Reading mutations in an antibody Fv designed against a bacterial glutaredoxin

Target glutaredoxin: MSSVPVLMYSTPSCPYCRMAESLLRSKGVTPEQIRIDRDPQQRQVMTTRSHGRHTVPQIFIGEQHVGGYDDLAALDKKGLLDGLLRGKS

Starting Fv (heavy chain H: and light chain L:, each numbered sequentially): VH: EVQLVQSGAEVKKPGESLRISCKGSGYNFTGEPLEWVRQMPGKGLEWMGDIRILLDKATYSPSFQGHVTISADKSISTAYLQWSSLKASDTAMYYCARLYFKGNQLKNYWGQGTLVTVSS VL: DIVMTQTPLSLPVTPGEPASISCKSSQSIVDDEFDVNLVTWYLQKPGQSPQLLIYWASTRASGVPDRFSGSGSGTDFTLKISRVEAEDVGVYYCQNRWNGQFTFGQGTKLEIK

Predicted structure:
């Protein structure tokens, strides 16, 4: 059984965040969400970890920075997402 | 321990091709982007671009777009910077670097540099 | 592209005296919604690779002495050394880390006079 942590930076009014969550849930994964809408420190952390990307969502699977929804969906289309979700425990 | 180890110095002529390398160890190589930085003799640092290795996606500074290629081979934890046709103005020290945020601290690791000399 | 302009470009200092380096960006590097200042400072000592000093405009990296401090927001950023030591010789660079194009300032060469 895989236990790779999945983290998503998000806001409440973020359509792509809901799409990313939906895709992950279709794989049996509920991401831990970090709300950035009123937390300047978490915005700085997100943007730093995402190398200047300041939009939500930003998705991390274990130690891997996936990126936003488009990046997550691209990995899934290539058949690479399932392996990442099962990674090392 | 995190290390970025670069390939050795190069002496080339204008028009020749070249690929230099940066091998990462001590961390999950695909987990963070790897960056390339140029420093011409006696000059400052210039960001050239990076690669998001997991996604195989390179981003380039406009000054270097179309002149260099950034790539990686994740099976051997190695990133590359490549020219198809060198110019004398490519004479410089080239660094690879990575930025890593963990434990509420930012850390920044640099390779030792690769000196490239292009002269006729 | 965001241009980072450093002043001065050359900074001779007597040991024990303060030093101050300015870095100005060509546009605000703060998101309207998020007040985030993604500016880093590096020191490149002679013959060495650069090393990180300051990130988020004002946060010291691990192991950096407290005589180094950073400040500023928006377009105006400053690195200060409260008392320069001989080991502080080298070239100081600011860098924009906003929006995926990570431009450096021109560098400020700090020398002991």
């Amino acid at each position: 059984m895989s236990s790779v942590p999945v983290l998503m930076y998000s806001t409440p009014s973020c359509p792509y965040c809901r799409m990313a969550e939906s895709l992950l849930r279709s794989k049996g994964v509920t991401p831990e969400q970090i709300r950035i809408d009123r937390d300047p420190q978490q915005r700085q952390v997100m943007t730093t970890r995402s190398h200047g990307r300041h939009t939500v969502p930003q998705i991390f699977i274990g130690e891997q920075h996936v990126g936003g929804y488009d990046d997550l969906a691209a990995l899934d289309k290539k058949g690479l997402l399932d392996g990442l979700l099962r990674g090392k425990s | 321990e995190v290390q970025l180890v670069q390939s050795g110095a190069e002496v080339k002529k204008p028009g020749e091709s070249l690929r230099i390398s940066c091998k990462g160890s001590g961390y999950n190589f695909t987990g963070e982007p790897l960056e390339w930085v140029r420093q011409m003799p006696g000059k400052g640092l210039e960001w050239m671009g990076d690669i998001r290795i997991l996604l195989d996606k390179a981003t380039y500074s406009p000054s270097f777009q179309g002149h260099v290629t950034i790539s990686a081979d994740k099976s051997i934890s190695t990133a590359y910077l490549q020219w198809s046709s060198l110019k004398a103005s490519d004479t410089a020290m080239y660094y690879c670097a990575r930025l890593y945020f963990k434990g509420n601290q930012l850390k920044n690791y640099w390779g030792q540099g690769t000196l490239v000399t292009v002269s006729s | 592209d965001i241009v980072m302009t450093q002043t001065p470009l050359s900074l001779p200092v007597t040991p024990g005296e303060p030093a101050s380096i300015s870095c100005k960006s060509s546009q605000s590097i703060v998101d309207d919604e998020f007040d985030v200042n993604l500016v880093t400072w590096y020191l490149q000592k002679p013959g060495q690779s650069p090393q990180l000093l300051i990130y988020w405009a004002s946060t010291r990296a691990s192991g950096v002495p407290d005589r180094f401090s950073g400040s500023g927001s928006g377009t105006d950023f400053t690195l200060k050394i409260s008392r320069v030591e001989a080991e502080d010789v080298g070239v100081y660079y600011c860098q924009n880390r906003w929006n995926g194009q990570f431009t450096f300032g021109q560098g400020t060469k700090l020398e002991i006079k």

All structures here are computed, as is every verdict on whether a mutation raises, lowers or preserves binding; nothing was measured.

1. Compare the H:L54Y candidate with the reference, for now the starting design: which is predicted to bind more tightly? Result: The reference, by a wide margin. H:L54, in CDR-H2, rests against target strand residues Q64 and V66 and helix residue L84. With tyrosine, the complex cannot be modelled reliably. This largely nonpolar patch may depend on leucine's particular shape.

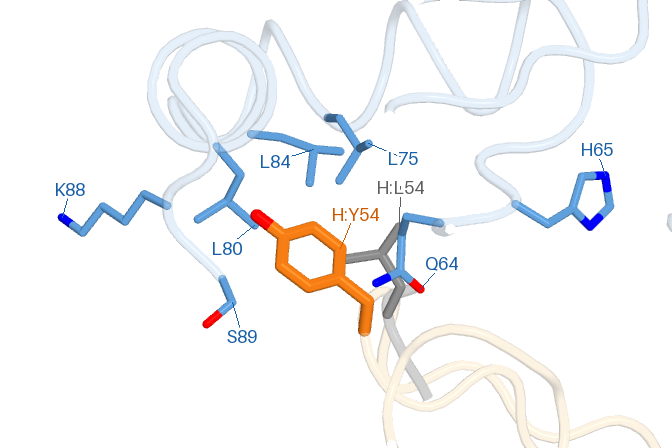
H:L54Y near target Q64, L75 and L84, with the old side chain gray, the new one orange and target residues blue. Throughout, dashed lines are the polar contacts of just the one model drawn; the text follows the consensus of the predictions, so the two can differ.

2. How would H:L54F together with L:F34T change the predicted interaction? Result: It would weaken it greatly. In the reference, H:L54 meets target Q64, V66 and L84, and L:F34 in CDR-L1 lies against target R43. The candidate has no dependable binding arrangement. A second aromatic at H:54 is a plausible cause, but the loss of the light-chain ring could also contribute.

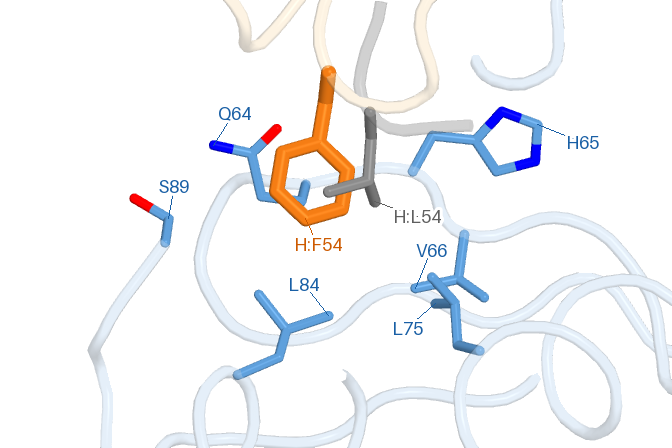
H:L54F near target Q64, V66 and L84.

3. What is the net effect on predicted binding of L:F102Y? Result: Essentially none, so the reference stays. This CDR-L3 ring sits against target loop residue H51. Tyrosine keeps that contact and adds a hydrogen bond to the H51 backbone. The bond may only repay the cost of taking the hydroxyl out of water.

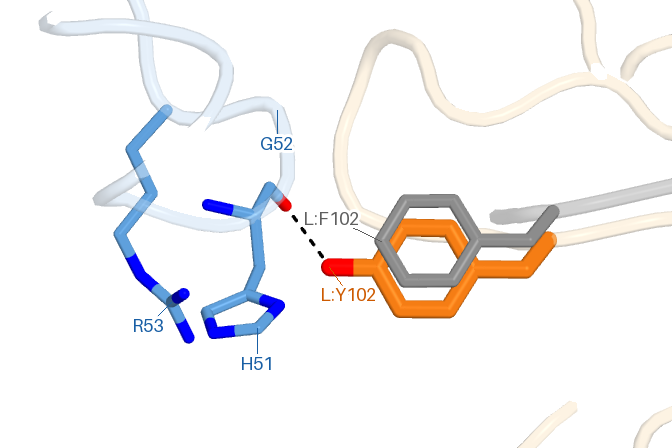
L:F102Y near target H51, G52 and R53.

4. Which is expected to bind more tightly, the H:L54I candidate or the reference? Result: The reference, by far. Isoleucine matches leucine in size and is similarly hydrophobic, yet the model no longer places the Fv with confidence. Isoleucine branches closer to the backbone, which suggests that the fit against target Q64, V66 and L84 needs the right geometry as well as a nonpolar side chain.

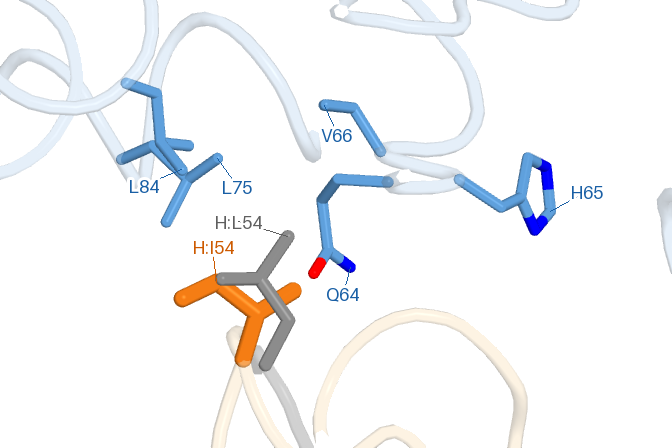
H:L54I near target Q64, V66 and L84.

5. How would H:L54R alter the modelled interaction? Result: It would weaken it sharply. A long, charged side chain replaces the compact leucine, and no trustworthy complex emerges. Arginine probably cannot reproduce leucine's fit, and target V66 and L84 offer nothing to offset its charge.

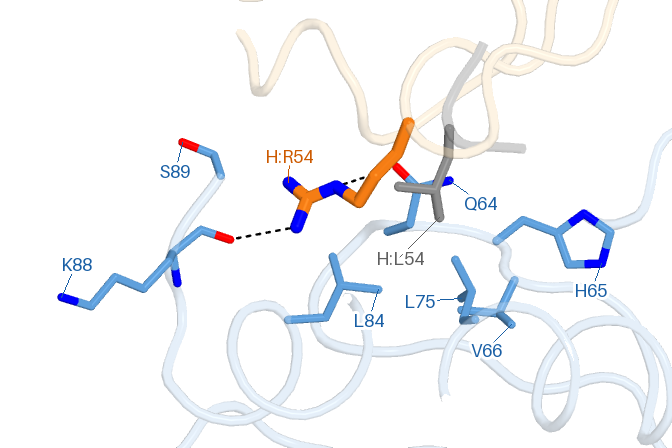
H:L54R near target Q64, V66 and L84.

6. What is the net predicted effect of combining L:V36T and L:F102T? Result: No appreciable change, and neither is kept. In CDR-L1, L:V36 leans on target Q44, whereas threonine only grazes Q44 and H54. At L:102, threonine gives up the ring's contact with target H51, and H:E32 loses its hydrogen bond to that histidine. Meanwhile H:L106 and L:L38 reach target T48, and the L:N37 backbone bonds to Q44. These gains along the helix may balance the losses at the loop.

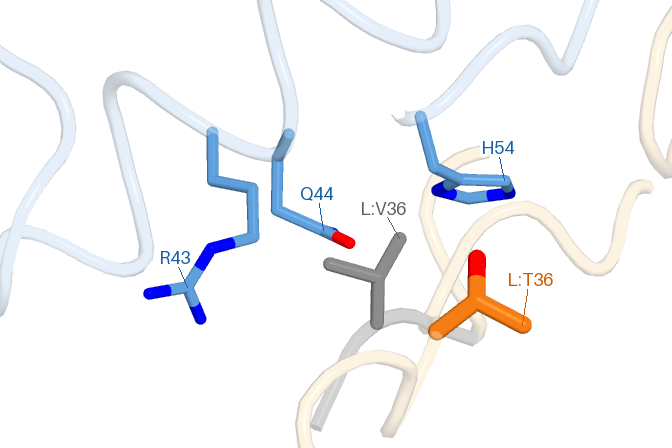
L:V36T near target R43, Q44 and H54.

7. Set the H:R52F candidate beside the reference: which has the tighter predicted binding? Result: The reference, by a large margin. H:R52, in CDR-H2, forms a salt bridge with target D71 and lies along target R53 despite their like charges. Phenylalanine cannot pair with an aspartate, and the modelled docking becomes unreliable. The salt bridge probably outweighs the nearby repulsion, although the ring's shape may also fit poorly.

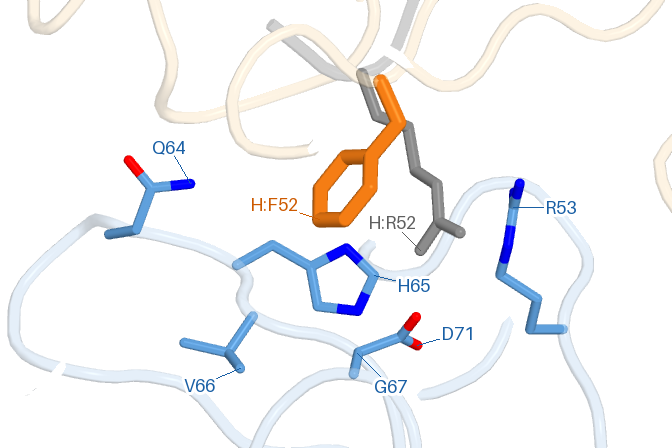
H:R52F near target R53, V66 and D71.

8. How would H:L54K with H:L99Y affect the predicted interaction? Result: It would weaken it severely. Lysine puts a charge where leucine met target V66 and L84, while tyrosine enlarges a CDR-H3 residue that only brushed target H51. No credible complex is found. The earlier losses at H:54 make lysine the likelier cause, but this pair cannot separate the two.

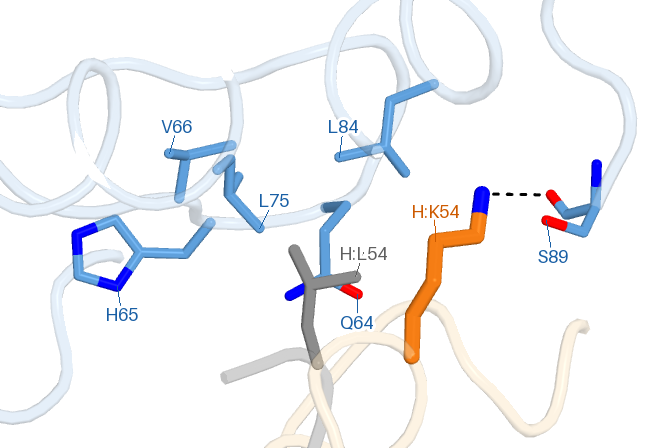
H:L54K near target Q64, V66 and L84.

9. What is the net effect on computed binding of L:F34Y plus L:G100I? Result: A large gain, and this candidate becomes the reference. Tyrosine keeps the ring's contact with target R43 and extends it to P40 on the same helix. In CDR-L3, isoleucine skims target H51 and G52, as glycine did, and now R53 too. L:F102 gains contact with G52, while L:W56 loses its packing against T48. Broader helix coverage or a stiffer CDR-L3 might help, but these modest shifts do not fully explain the gain, and neither mutation can be credited alone.

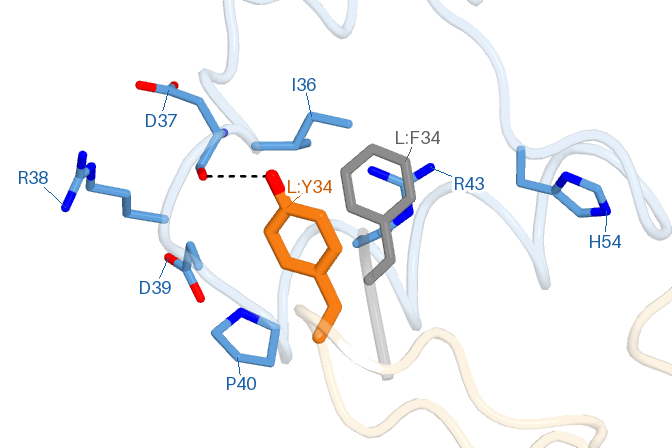
L:F34Y near target P40 and R43.

10. Between the new reference and a candidate adding L:N37F and L:F102L, which is predicted to bind more tightly? Result: The reference. At L:37 in CDR-L1, phenylalanine makes only the marginal contact with target Q44 that asparagine made. Leucine at L:102 holds target H51 but lets go of G52. New contacts from H:E35 and L:R97 to H51, and from H:L106 to T48, do not prevent the decline. Since threonine at L:102 was tolerated in an earlier pair, losing the ring may not be the cause; a poorly accommodated L:F37 is also possible.

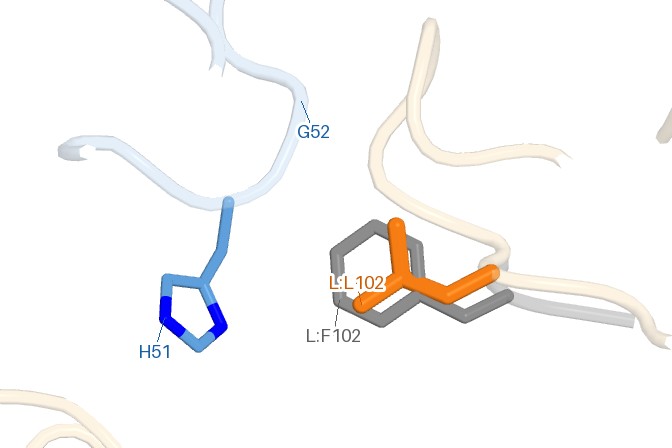
L:F102L near target H51 and G52.

11. How would H:L55F change the predicted interaction? Result: It likely would not, and leucine stays. H:L55, in CDR-H2, touches target helix residues D71 and L75, and phenylalanine also reaches V66. However, neighbouring H:L54 trades V66 for L75, and target Q64 loses hydrogen bonds from H:N28 and the H:G31 backbone while gaining one from the H:T30 backbone. The larger ring seems to redistribute contacts without improving the overall fit.

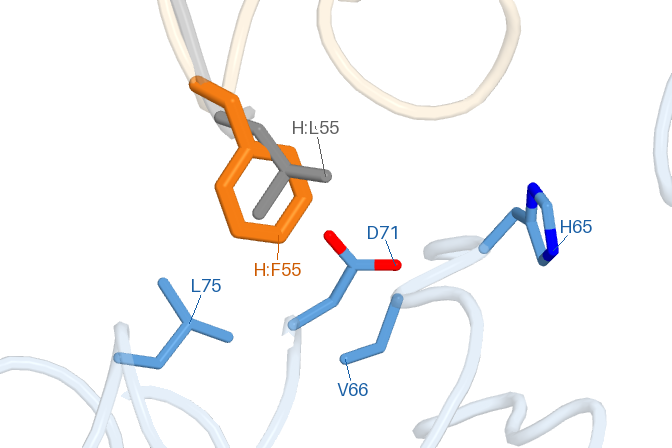
H:L55F near target V66, D71 and L75.

12. What net change in binding is expected from H:G31R with L:Y34K? Result: Little or none, so neither is carried forward. H:G31, in CDR-H1, makes backbone hydrogen bonds to target Q64 and H65; arginine exchanges them for a salt bridge with E63. Lysine at L:34 loses target R43 and only grazes P40. Elsewhere, H:L54 shifts from V66 and L84 to L75, the H:T30 backbone replaces H:N28 in bonding to Q64, and H:L106 meets T48. The salt bridge may offset the losses, but the separate effects are unknown.

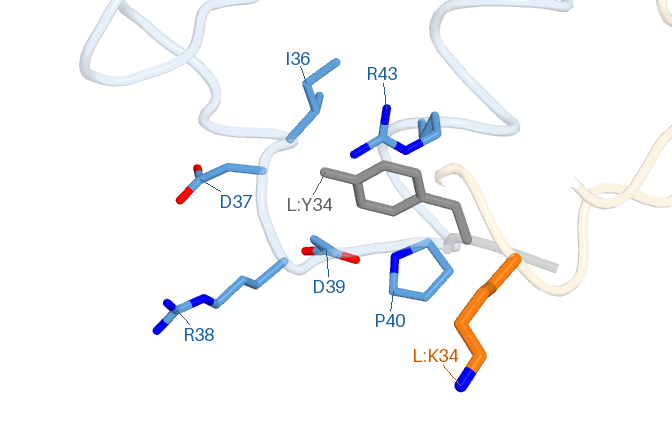
L:Y34K near target P40 and R43.

13. Compare the H:N28L candidate with the reference: which is predicted to bind more tightly? Result: The candidate, which becomes the reference. Asparagine in CDR-H1 hydrogen bonds to target Q64, whereas leucine lies against it. The bond from the H:G31 backbone to Q64 also disappears. Exposed hydrogen bonds compete with water and often contribute little, so covering the glutamine with a nonpolar side chain may be worth more.

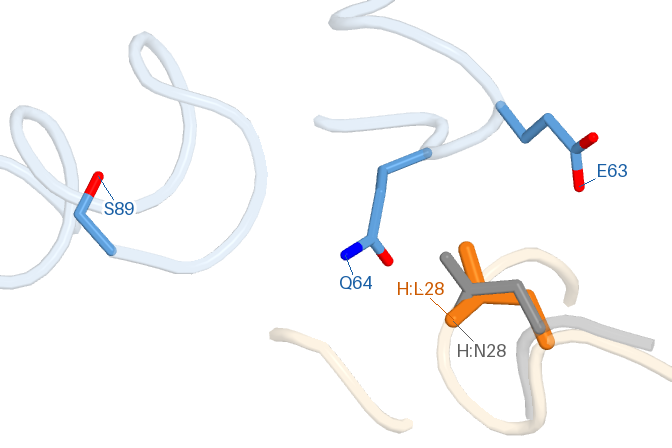
H:N28L near target E63 and Q64.

14. How would L:V36T, this time alone, change the modelled interaction? Result: Probably not at all, and valine stays. In the current reference, valine makes only slight contact with target Q44, and the similarly shaped threonine sits against it more fully. The position appears indifferent to swapping a methyl for a hydroxyl.

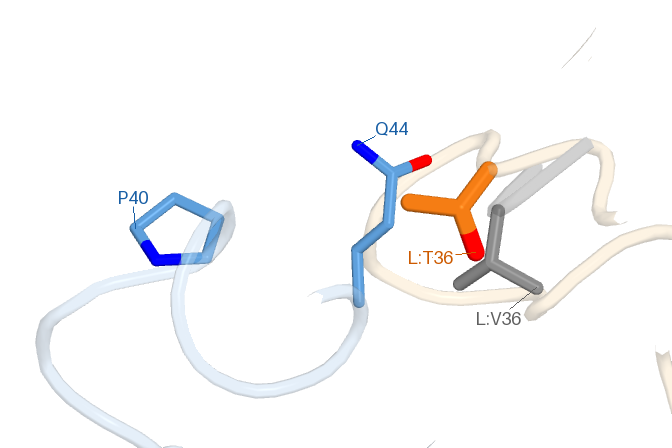
L:V36T near target P40 and Q44.

15. What is the net predicted effect of H:L99S? Result: None to speak of, so the reference is unchanged. Leucine and serine both sit at the fringe of target H51. With so little contact to lose, this CDR-H3 position can apparently accept a small polar residue.

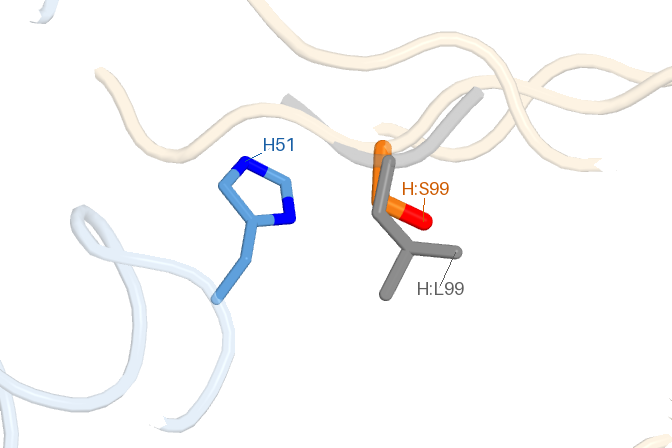
H:L99S near target H51.

The best design is candidate 13, which carries H:N28L, L:F34Y and L:G100I and is predicted to bind far better than the start, with a confidently modelled interface: VH: EVQLVQSGAEVKKPGESLRISCKGSGYLFTGEPLEWVRQMPGKGLEWMGDIRILLDKATYSPSFQGHVTISADKSISTAYLQWSSLKASDTAMYYCARLYFKGNQLKNYWGQGTLVTVSS VL: DIVMTQTPLSLPVTPGEPASISCKSSQSIVDDEYDVNLVTWYLQKPGQSPQLLIYWASTRASGVPDRFSGSGSGTDFTLKISRVEAEDVGVYYCQNRWNIQFTFGQGTKLEIK

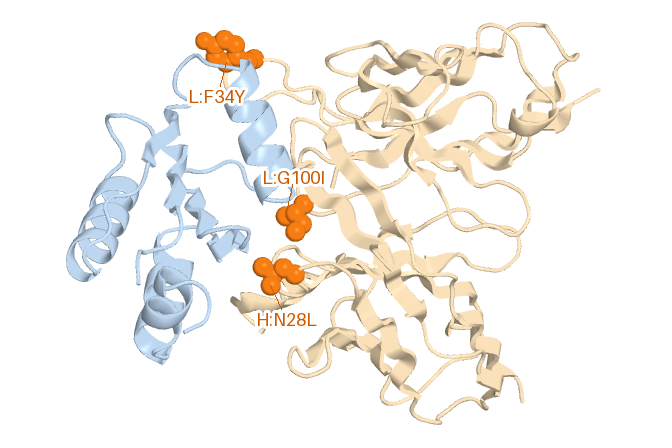
The final complex, with the target pale blue, the binder pale orange and side chains that differ from the start as orange spheres.

Against this target, the predictions most clearly favor two CDR-H2 residues: leucine at H:54, fitted against target Q64, V66 and L84, and arginine at H:52, paired with target D71 alongside H:K57. They also favor leucine over asparagine at H:28 beside target Q64 and, as a pair, tyrosine at L:34 by target P40 with isoleucine at L:100 near the H51 loop.

In the final model, H:F101 and L:W56 cover the target helix around V45 and T48, L:W98 and L:F102 meet the loop from H51 to H54, and H:K102 and L:D31 form salt bridges with target E63 and R43. Of these binder positions, only L:102 was varied. It shows some latitude, as do H:55, H:99 and L:36, though extra contacts there did not ensure a predicted gain.

The predictions argue against aromatic, positively charged or even isoleucine replacements at H:54, against phenylalanine at H:52, and against combining L:N37F with L:F102L.